Target, a WYL domain-containing protein from a Vulcanimicrobiota bacterium: MEYGHSRIVRAAWLIARFVRREAVRFELYRDRFGASPRAFRRDLALVQNAGVRVAVEDGVYRMAPLHLERGAS

Starting minibinder: MSEEAEEKYEEILSEMTPEEALAFRALVKLFKENGIEDEKALRNALAIVRVVFGGEYEKLDKLLEEMAEEEEEEE

Co-folded model of the target and the binder:
Amino acid sequence: MEYGHSRIVRAAWLIARFVRREAVRFELYRDRFGASPRAFRRDLALVQNAGVRVAVEDGVYRMAPLHLERGAS
Amino acid sequence: MSEEAEEKYEEILSEMTPEEALAFRALVKLFKENGIEDEKALRNALAIVRVVFGGEYEKLDKLLEEMAEEEEEEE
Repeated sequence: MEYGHSRIVRAAWLIARFVRREAVRFELYRDRFGASPRAFRRDLALVQNAGVRVAVEDGVYRMAPLHLERGAS
Repeated sequence: MSEEAEEKYEEILSEMTPEEALAFRALVKLFKENGIEDEKALRNALAIVRVVFGGEYEKLDKLLEEMAEEEEEEE
């Protein structure tokens, strides 16, 4: 059931929420998929590898703004 | 990867807002890195972007499950 969902499904769901600028807490993810905190972190890594930067503050995850790289010195 | 898929990819992106394009690029990359074929990755990513920016989460869940089922039915 919840463990039968592929990592693709979980990561795509996270991307969908992040690009809508919605905040994600672990509890929301757990309620949806029944997955562990470790799975959540792994799925977040997949999201960031896909190009969606994620920021966290006090357990609340949200997409960081589109980042333009500039030479900082 | 294929020339035909690259042309479709660019065509789709040209009609998107910056936010939609970000989501589309991310979803295509996610799908291709996990073994989904080019044209299917584009089709699925576009469908998700349309559902997400149309605001219906119930459609998202069903769409994701249909994608998973299609992978199993190709036997």

The site centers on a target helix bearing Ile8, Val9, Ala11, Ala12, Trp13, Ile15, Ala16 and Val19, with Arg20 at its end and Arg32, Asn49, Ala50 and Met63 nearby. The binder meets it with helices 2, 3 and 4. All structures and effects on binding are computational judgments from a prediction model, not measurements.

Each mutant is built on and compared with the parent, the best design so far. Mutated residues belong to the binder, and the residues they touch belong to the target.

The first mutant is A23H+Y57F+L64Q. In the parent, Ala23 touches Val19, Tyr57 lies against Arg20 and Glu22, and Leu64 covers Val9 and Trp13. Predicted binding is reduced. His23 adds Ile15 and Ala16, and Phe57 trades Glu22 for Ala16 and Arg17. Gln64 hydrogen-bonds to the Val9 backbone but leaves Trp13, perhaps a poor exchange for nonpolar packing.

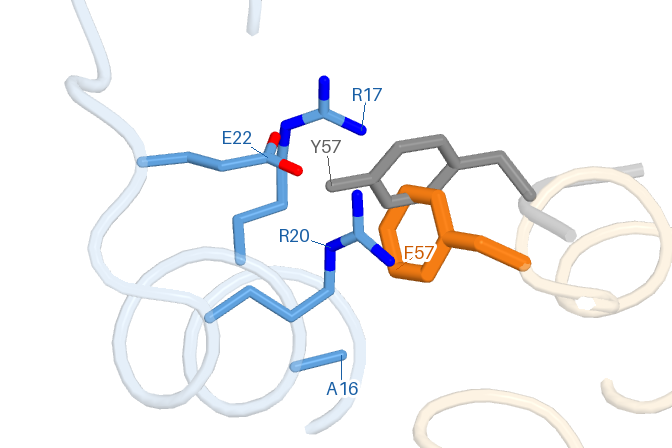
Y57F near target Ala16, Arg17, Arg20 and Glu22, with the old side chain gray, the new one orange and target residues blue. Only one of the repeated predictions is pictured each time, with dashes for its possible hydrogen bonds; the text goes by what most predictions agree on, which may be fewer bonds.

L22I+F31I+Y57M+L64I alters Leu22, which touches Met63, and Phe31, which covers Ile8 and Ala12, along with Tyr57 and Leu64. Computed binding goes down. Ile22 gains Val19, but Ile31 only grazes Ile8, Met57 touches just Ala16, and Ile64 loses Trp13. Thinner packing at several places is the likely cost.

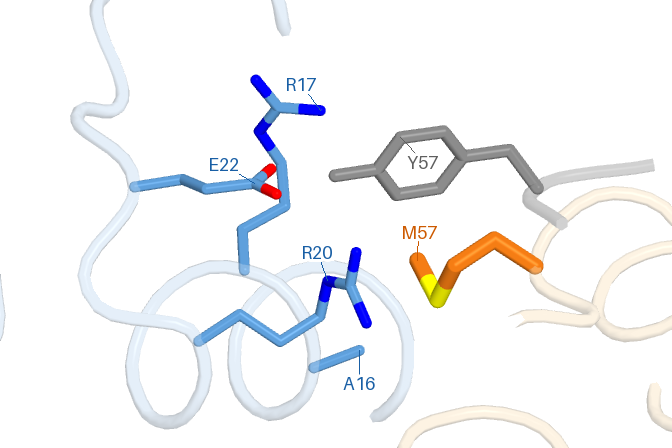
Y57M beside target Ala16, Arg17, Arg20 and Glu22.

In helix 3, binder Val52 rests on Ala16 and Arg20 and makes a backbone hydrogen bond to the latter, while Asp61 in helix 4 forms a salt bridge with Arg32. V52Y+D61E+L64I changes both, plus Leu64, and is predicted to bind worse. Glu61 keeps the bridge. Tyr52 reaches Arg17 but lacks the hydrogen bond, and Ile64 again misses Trp13; either loss could matter.

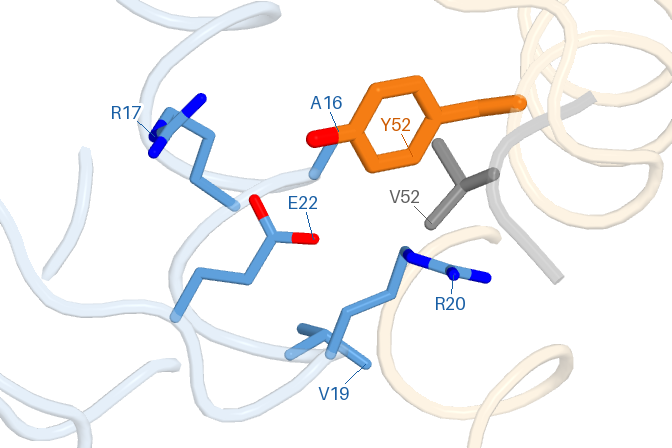
V52Y among target Ala16, Arg17, Val19, Arg20 and Glu22.

E19S+L22A+R43Y+V52M replaces Glu19, which pairs with Arg21, the noncontacting Arg43, and the packing residues Leu22 and Val52. Predicted affinity is much lower. Met52 keeps valine's contacts and adds Val19, but Ser19 loses the salt bridge and Ala22 has no stable partner. Shortening these two side chains may loosen that end of helix 2.

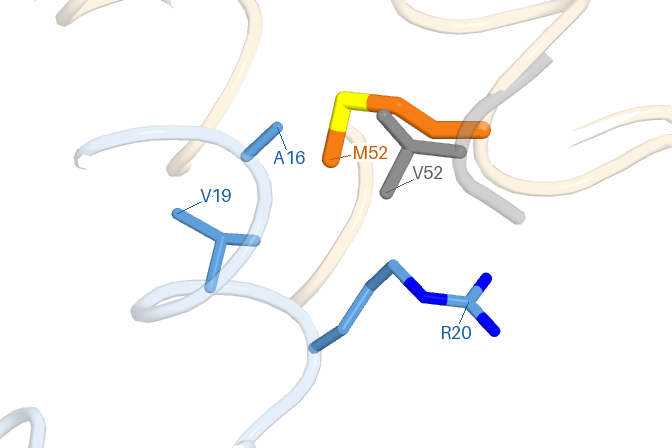
V52M with target Ala16, Val19 and Arg20.

N34Q+I36V+L64F varies Asn34, which lies on Ile8, the loop residue Ile36, which grazes it, and Leu64 over Val9 and Trp13. Predicted binding is essentially unchanged, so the parent stays. Gln34 and Val36 behave like their predecessors. Phe64 keeps both partners and adds Ala12, suggesting that this nonpolar patch accepts a flat ring.

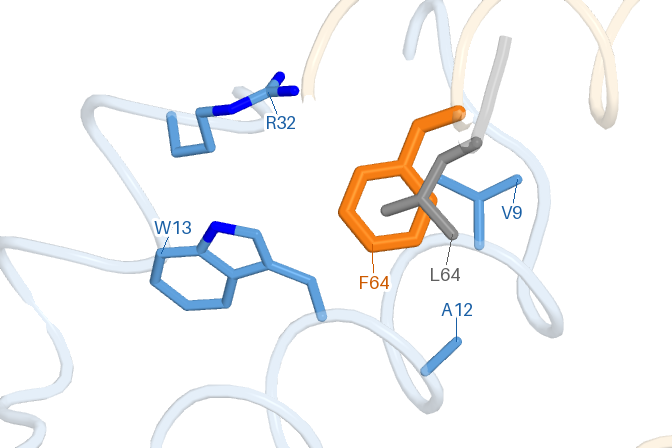
L64F near target Val9, Ala12, Trp13 and Arg32.

Ala26 sits against Ile15 and Ala50, Leu60 touches Ala16, Ala68 brushes Val9, and Gly55 has no steady partner. Changing all four in A26Y+G55K+L60I+A68P gives a design that is inferior by the score. Tyr26 trades Ala50 for Val19, Gly51 and the target's Val52, and binder Lys29 loses its hydrogen bond to the Asn49 backbone. The ring may displace helix 2, although proline could also disturb helix 4.

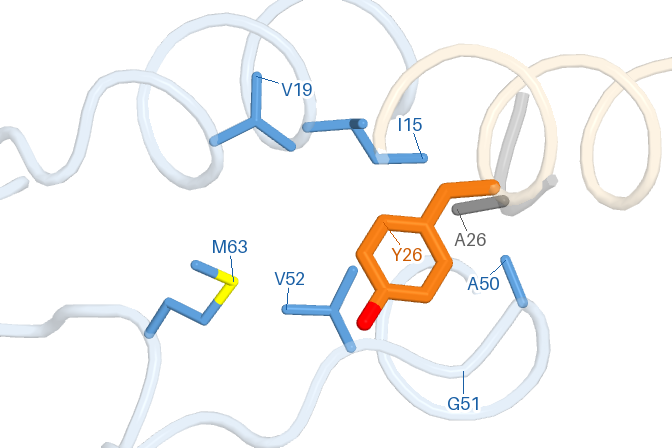
A26Y amid target Ile15, Val19, Ala50, Gly51, Val52 and Met63.

V52H+L60V+L64W changes two residues that meet Ala16 and the leucine on Val9 and Trp13. Computed binding falls. His52 keeps Ala16 and the backbone hydrogen bond, but Val60 and Trp64 make no lasting contact, and binder Asp61 loses its salt bridge. Helix 4 seems to sit less well, perhaps because valine is too short and tryptophan too bulky.

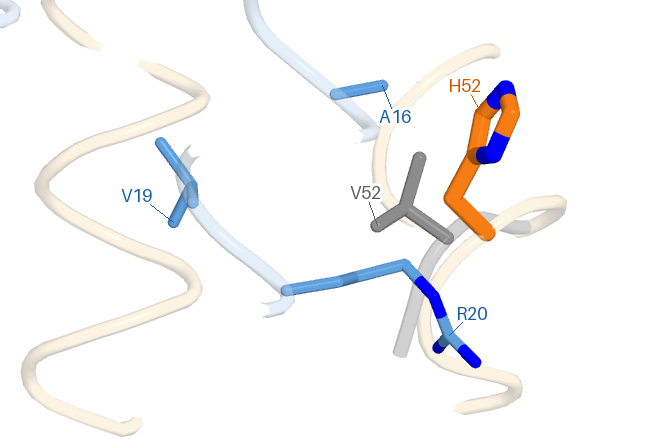
V52H beside target Ala16, Val19 and Arg20.

L22A+V52E+D61E revisits the residues on Met63, Arg20 and Arg32. It is predicted to bind worse. Both glutamates form salt bridges, Glu52 with Arg20 and Glu61 with Arg32, yet Ala22 loses Met63 and binder Phe53 leaves Val19. The added charge pair apparently cannot repay the lost packing.

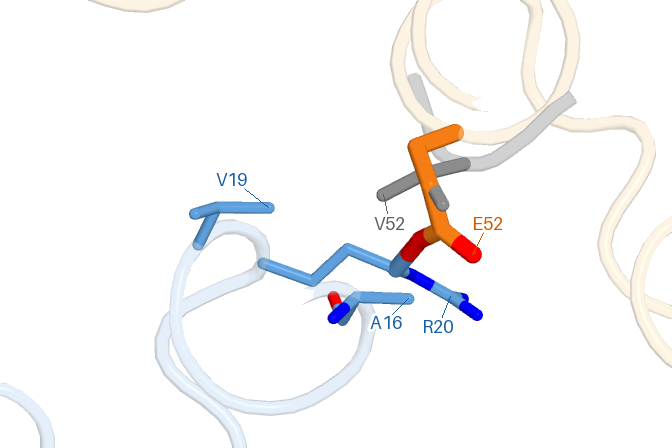
V52E with target Ala16, Val19 and Arg20.

L22F+A23P+A26L+L60F enlarges the residues facing Met63, Val19, the Ile15 and Ala50 pair, and Ala16, respectively. Predicted affinity is lower. Phe22 adds Val19 and Leu66, Leu26 adds Gly51 and the target's Val52, and Phe60 adds Trp13, while binder Val52 loses Ala16. Such broad gains do not explain the result; crowding or helix strain from Pro23 might.

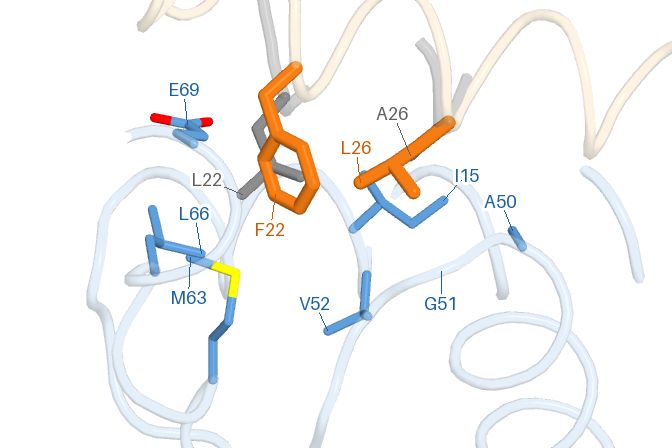
A26L and L22F near target Ile15, Ala50, Gly51, Val52, Met63, Leu66 and Glu69.

E19Q+A23E+A26E+N34Q alters the partner of Arg21, the alanines facing Val19, Ile15 and Ala50, and the asparagine on Ile8. Computed binding drops sharply, and the model cannot place the binder reliably. Since Gln34 was tolerated earlier, the likelier causes are two carboxylates forced against nonpolar surface and the removal of Glu19's charge.

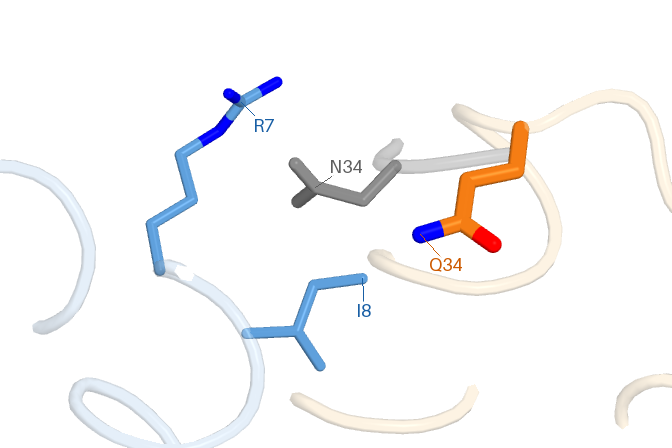
N34Q near target Arg7 and Ile8, with the mutant laid onto the parent's pose.

In the middle of helix 2, Leu27 contacts Ala12 and Ile15, and Leu30 contacts Ala11 and Ala12. L27F+L30F+Y57L+L64I changes these and two helix 4 residues, and is inferior by the score. Both new rings reach more of the target helix, and Ile64 retains Trp13 this time. However, binder Ala26 loses Ala50, Phe31 loses Ala12, and Leu57 touches only Arg20. The rings may prop their neighbors away from the surface.

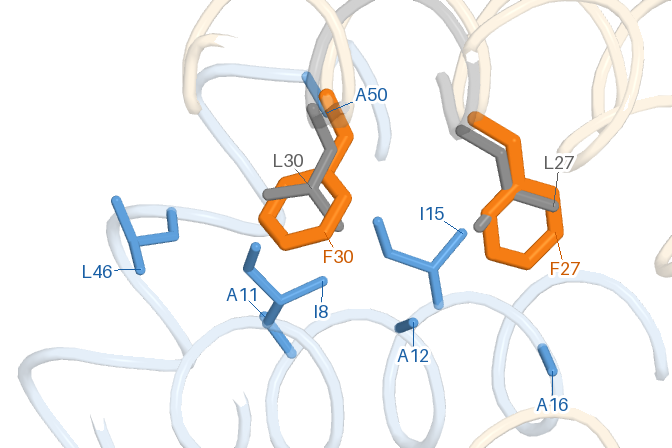
L30F and L27F against target Ile8, Ala11, Ala12, Ile15, Ala16, Leu46 and Ala50.

L30V+E33D+D61W replaces Leu30 on Ala11 and Ala12, Glu33, which hydrogen-bonds to Asn49, and Asp61, the partner of Arg32. Predicted affinity is about the same, and the parent is retained. Val30 trades Ala12 for Leu46, Asp33 scarcely reaches Asn49, and Trp61 lies on Arg32 and Phe33. The salt bridge appears replaceable, with new packing possibly offsetting the polar losses.

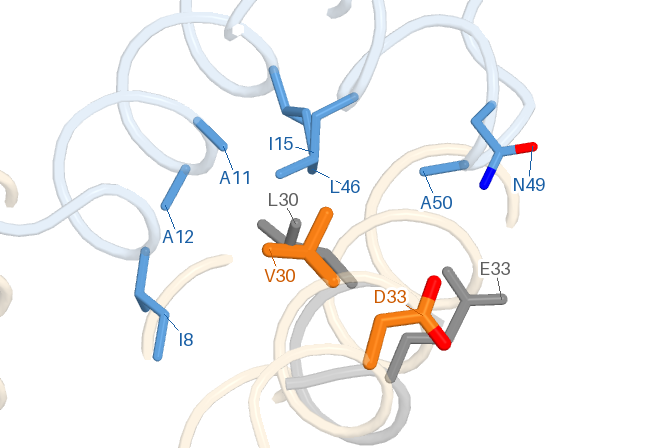
L30V and E33D near target Ile8, Ala11, Ala12, Ile15, Leu46, Asn49 and Ala50.

E19W+A23L+L64K changes the residues meeting Arg21, Val19, and the Val9 and Trp13 patch. Predicted binding is reduced. Trp19 spreads over Val19, Arg21, Met63 and Leu68, and Leu23 adds Ile15, but binder Phe31, Val52 and Phe53 each lose a contact. Lys64 keeps leucine's partners while bringing positive charge close to Arg32. Repulsion and crowding may both contribute.

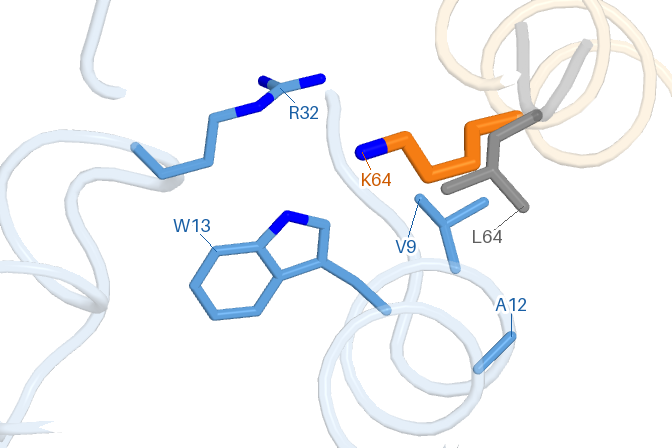
L64K near target Val9, Ala12, Trp13 and Arg32.

L22F+N44Y+D61P combines changes to Leu22 on Met63, the noncontacting Asn44, and Asp61 on Arg32. This mutant is predicted to bind better and becomes the parent, carrying all three mutations forward. Phe22 spans Val19, Met63 and the target's Val52, and binder Leu30 gains Ile15. Pro61 touches Arg32 without a salt bridge, and Tyr44 stays off the target. The ring filling a nonpolar patch is a plausible cause, but it is not tested alone, and it also appeared in an inferior mutant with Pro23, Leu26 and Phe60.

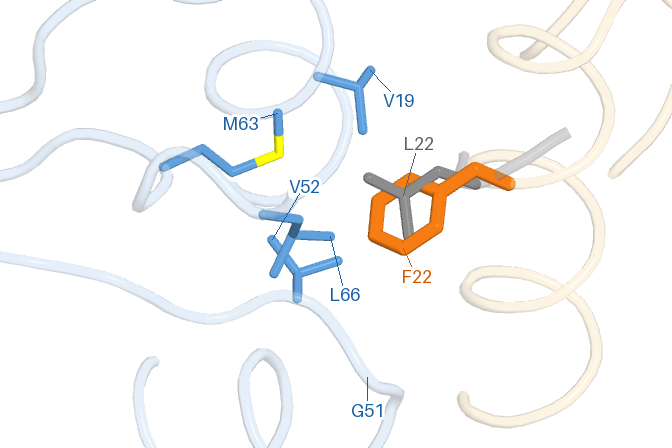
L22F with target Val19, Gly51, Val52, Met63 and Leu66.

F22V+L30F+P61W+E65H alters that ring, Leu30 on Ala11, Ala12 and Ile15, Pro61 on Arg32, and the unengaged Glu65. Computed binding goes down. Trp61 adds His5, Trp13 and Phe33, but Val22 holds no steady contact. Phe30 gains Ile8 and Leu46 at the expense of Ala12, and binder Phe31 and Asn34 lose contacts. The gains probably cannot make up for the vacated patch and disturbed neighbors.

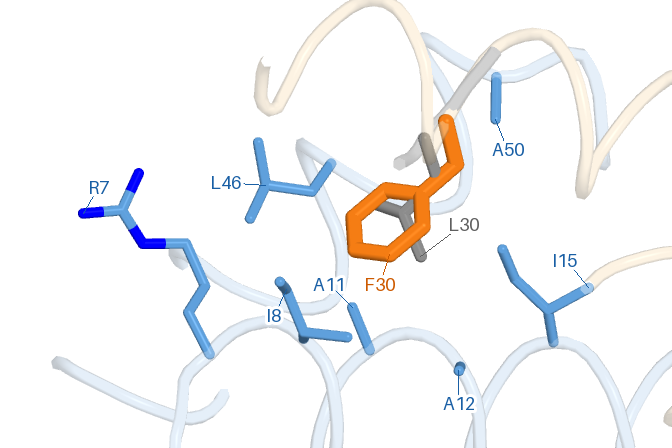
L30F among target Arg7, Ile8, Ala11, Ala12, Ile15, Leu46 and Ala50.

Of the residues changed in K32V+N34D+K40R+E72A, only Asn34 steadily touches the target, at Ile8. Predicted binding is improved, and all four mutations pass into the new parent. Asp34 keeps Ile8 and forms a salt bridge with Arg7. Binder Leu30 gains Ile8 and Met67 gains Val9, although binder Val52 loses its backbone hydrogen bond and Ile36 loses its packing on Ile8. The charge pair is the most direct explanation, but the other three mutations could act indirectly.

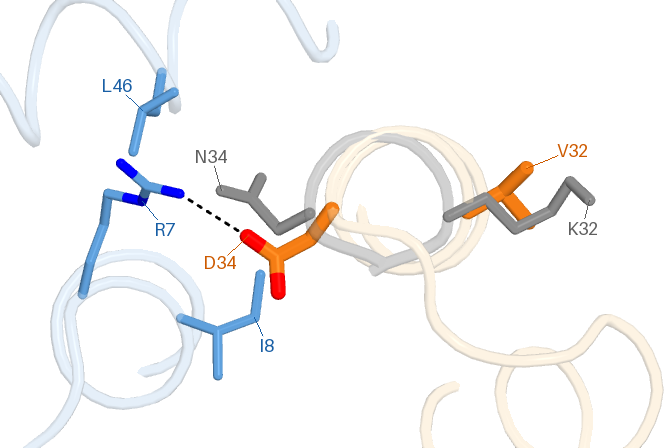
N34D and K32V near target Arg7, Ile8 and Leu46.

F22I+L30I+M67A replaces Phe22 on the Val19 and Met63 patch, Leu30 on Ile8, Ala11, Ala12 and Ile15, and Met67 on Val9. It is far inferior by the score. Ile22 only skims the patch, Ile30 keeps Ala11 but shifts toward Leu46 and Ala50, and Ala67 loses contact. Binder Glu33 also loses its hydrogen bond and Leu64 leaves Trp13. Weakening several nonpolar anchors together probably unsettles the interface.

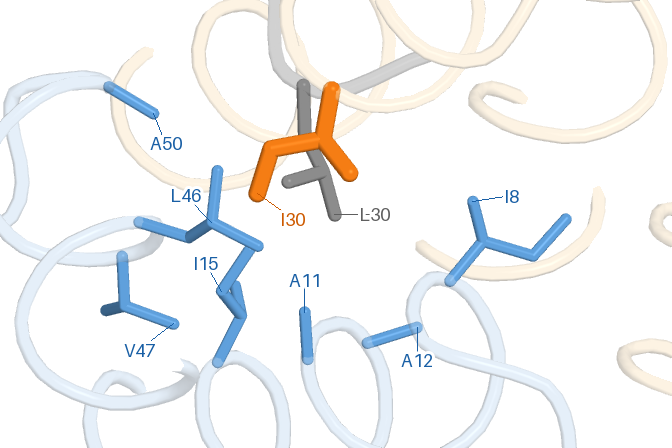
L30I among target Ile8, Ala11, Ala12, Ile15, Leu46, Val47 and Ala50.

E33D+I36V+M67I varies the residues that hydrogen-bond to Asn49, graze Ile8 and touch Val9. Computed binding hardly moves, and the parent stands. Asp33 keeps the hydrogen bond and Val36 still brushes Ile8. Ile67 loses Val9, and binder Lys29 exchanges its hydrogen bond for packing on Asn49, suggesting that these edge contacts are forgiving.

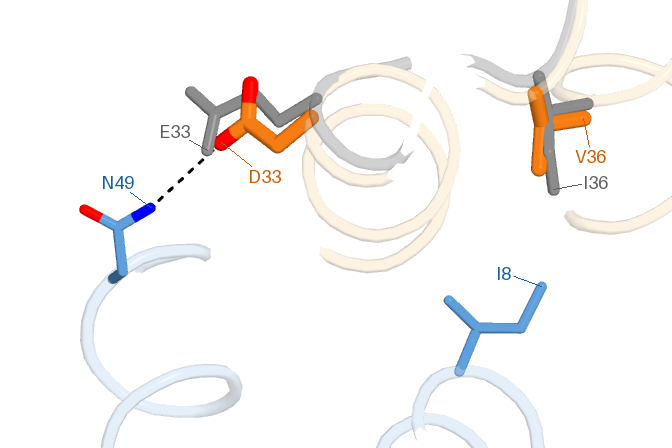
E33D and I36V beside target Ile8 and Asn49.

F22A+R25K+L30Y+D34N changes the anchors Phe22 and Leu30, the noncontacting Arg25, and Asp34, the partner of Arg7. Predicted affinity is far lower, and no dependable complex emerges. Removing the ring and the charge while putting a large, polar-tipped side chain on nonpolar surface could account for this, though the effects cannot be separated.

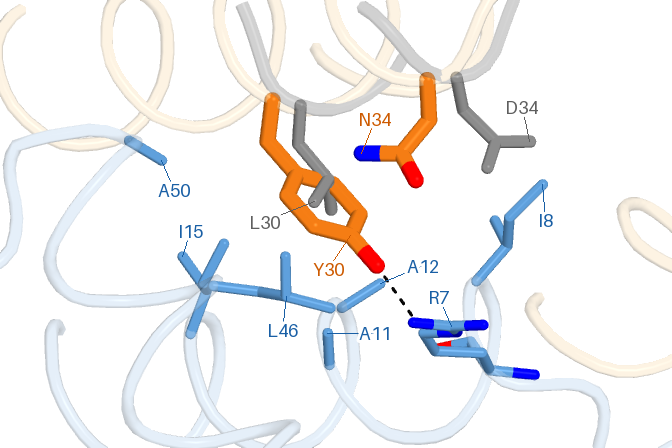
L30Y and D34N with target Arg7, Ile8, Ala11, Ala12, Ile15, Leu46 and Ala50.

The best design overall is L22F+K32V+N34D+K40R+N44Y+D61P+E72A. It has a confidently modelled interface and is predicted to bind better than the starting design.

Its sequence: MSEEAEEKYEEILSEMTPEEAFAFRALVKLFVEDGIEDERALRYALAIVRVVFGGEYEKLPKLLEEMAEEEAEEE

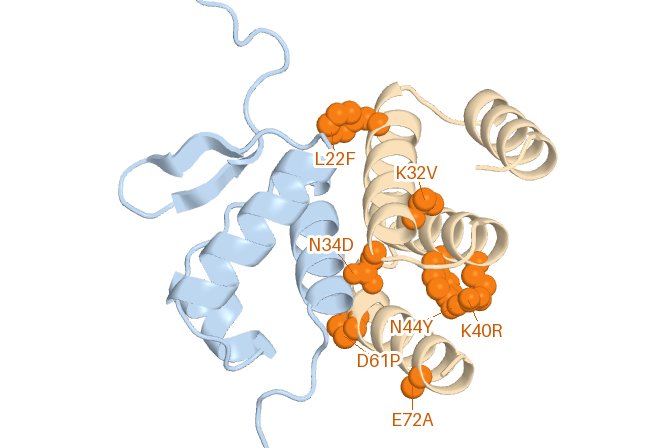
The final complex, with the target pale blue, the binder pale orange and side chains that differ from the start as orange spheres.

For this target, the predictions favor a closely fitted nonpolar face on binder helix 2: phenylalanine at 22 over Val19 and Met63, alanines at 23 and 26, and Leu27, Leu30 and Phe31 along the target helix from Ile8 to Ile15. At the rim, they favor aspartate at 34 opposite Arg7 and accept either acidic residue at 33 near Asn49. On helices 3 and 4, they favor Val52 and Tyr57 beside Arg20, Phe53 on Val19, and leucine or phenylalanine at 64 over Val9 and Trp13. Position 61 need not be acidic.

Because every mutation was tested in company with others, these preferences remain inferences. With that caution, the predictions argue against shrinking position 22, placing bulk or charge at 23 and 26, putting rings at 30, and setting a positive charge at 64 near Arg32. Extra contacts tend not to improve predicted binding when they come at the expense of a neighbor's fit.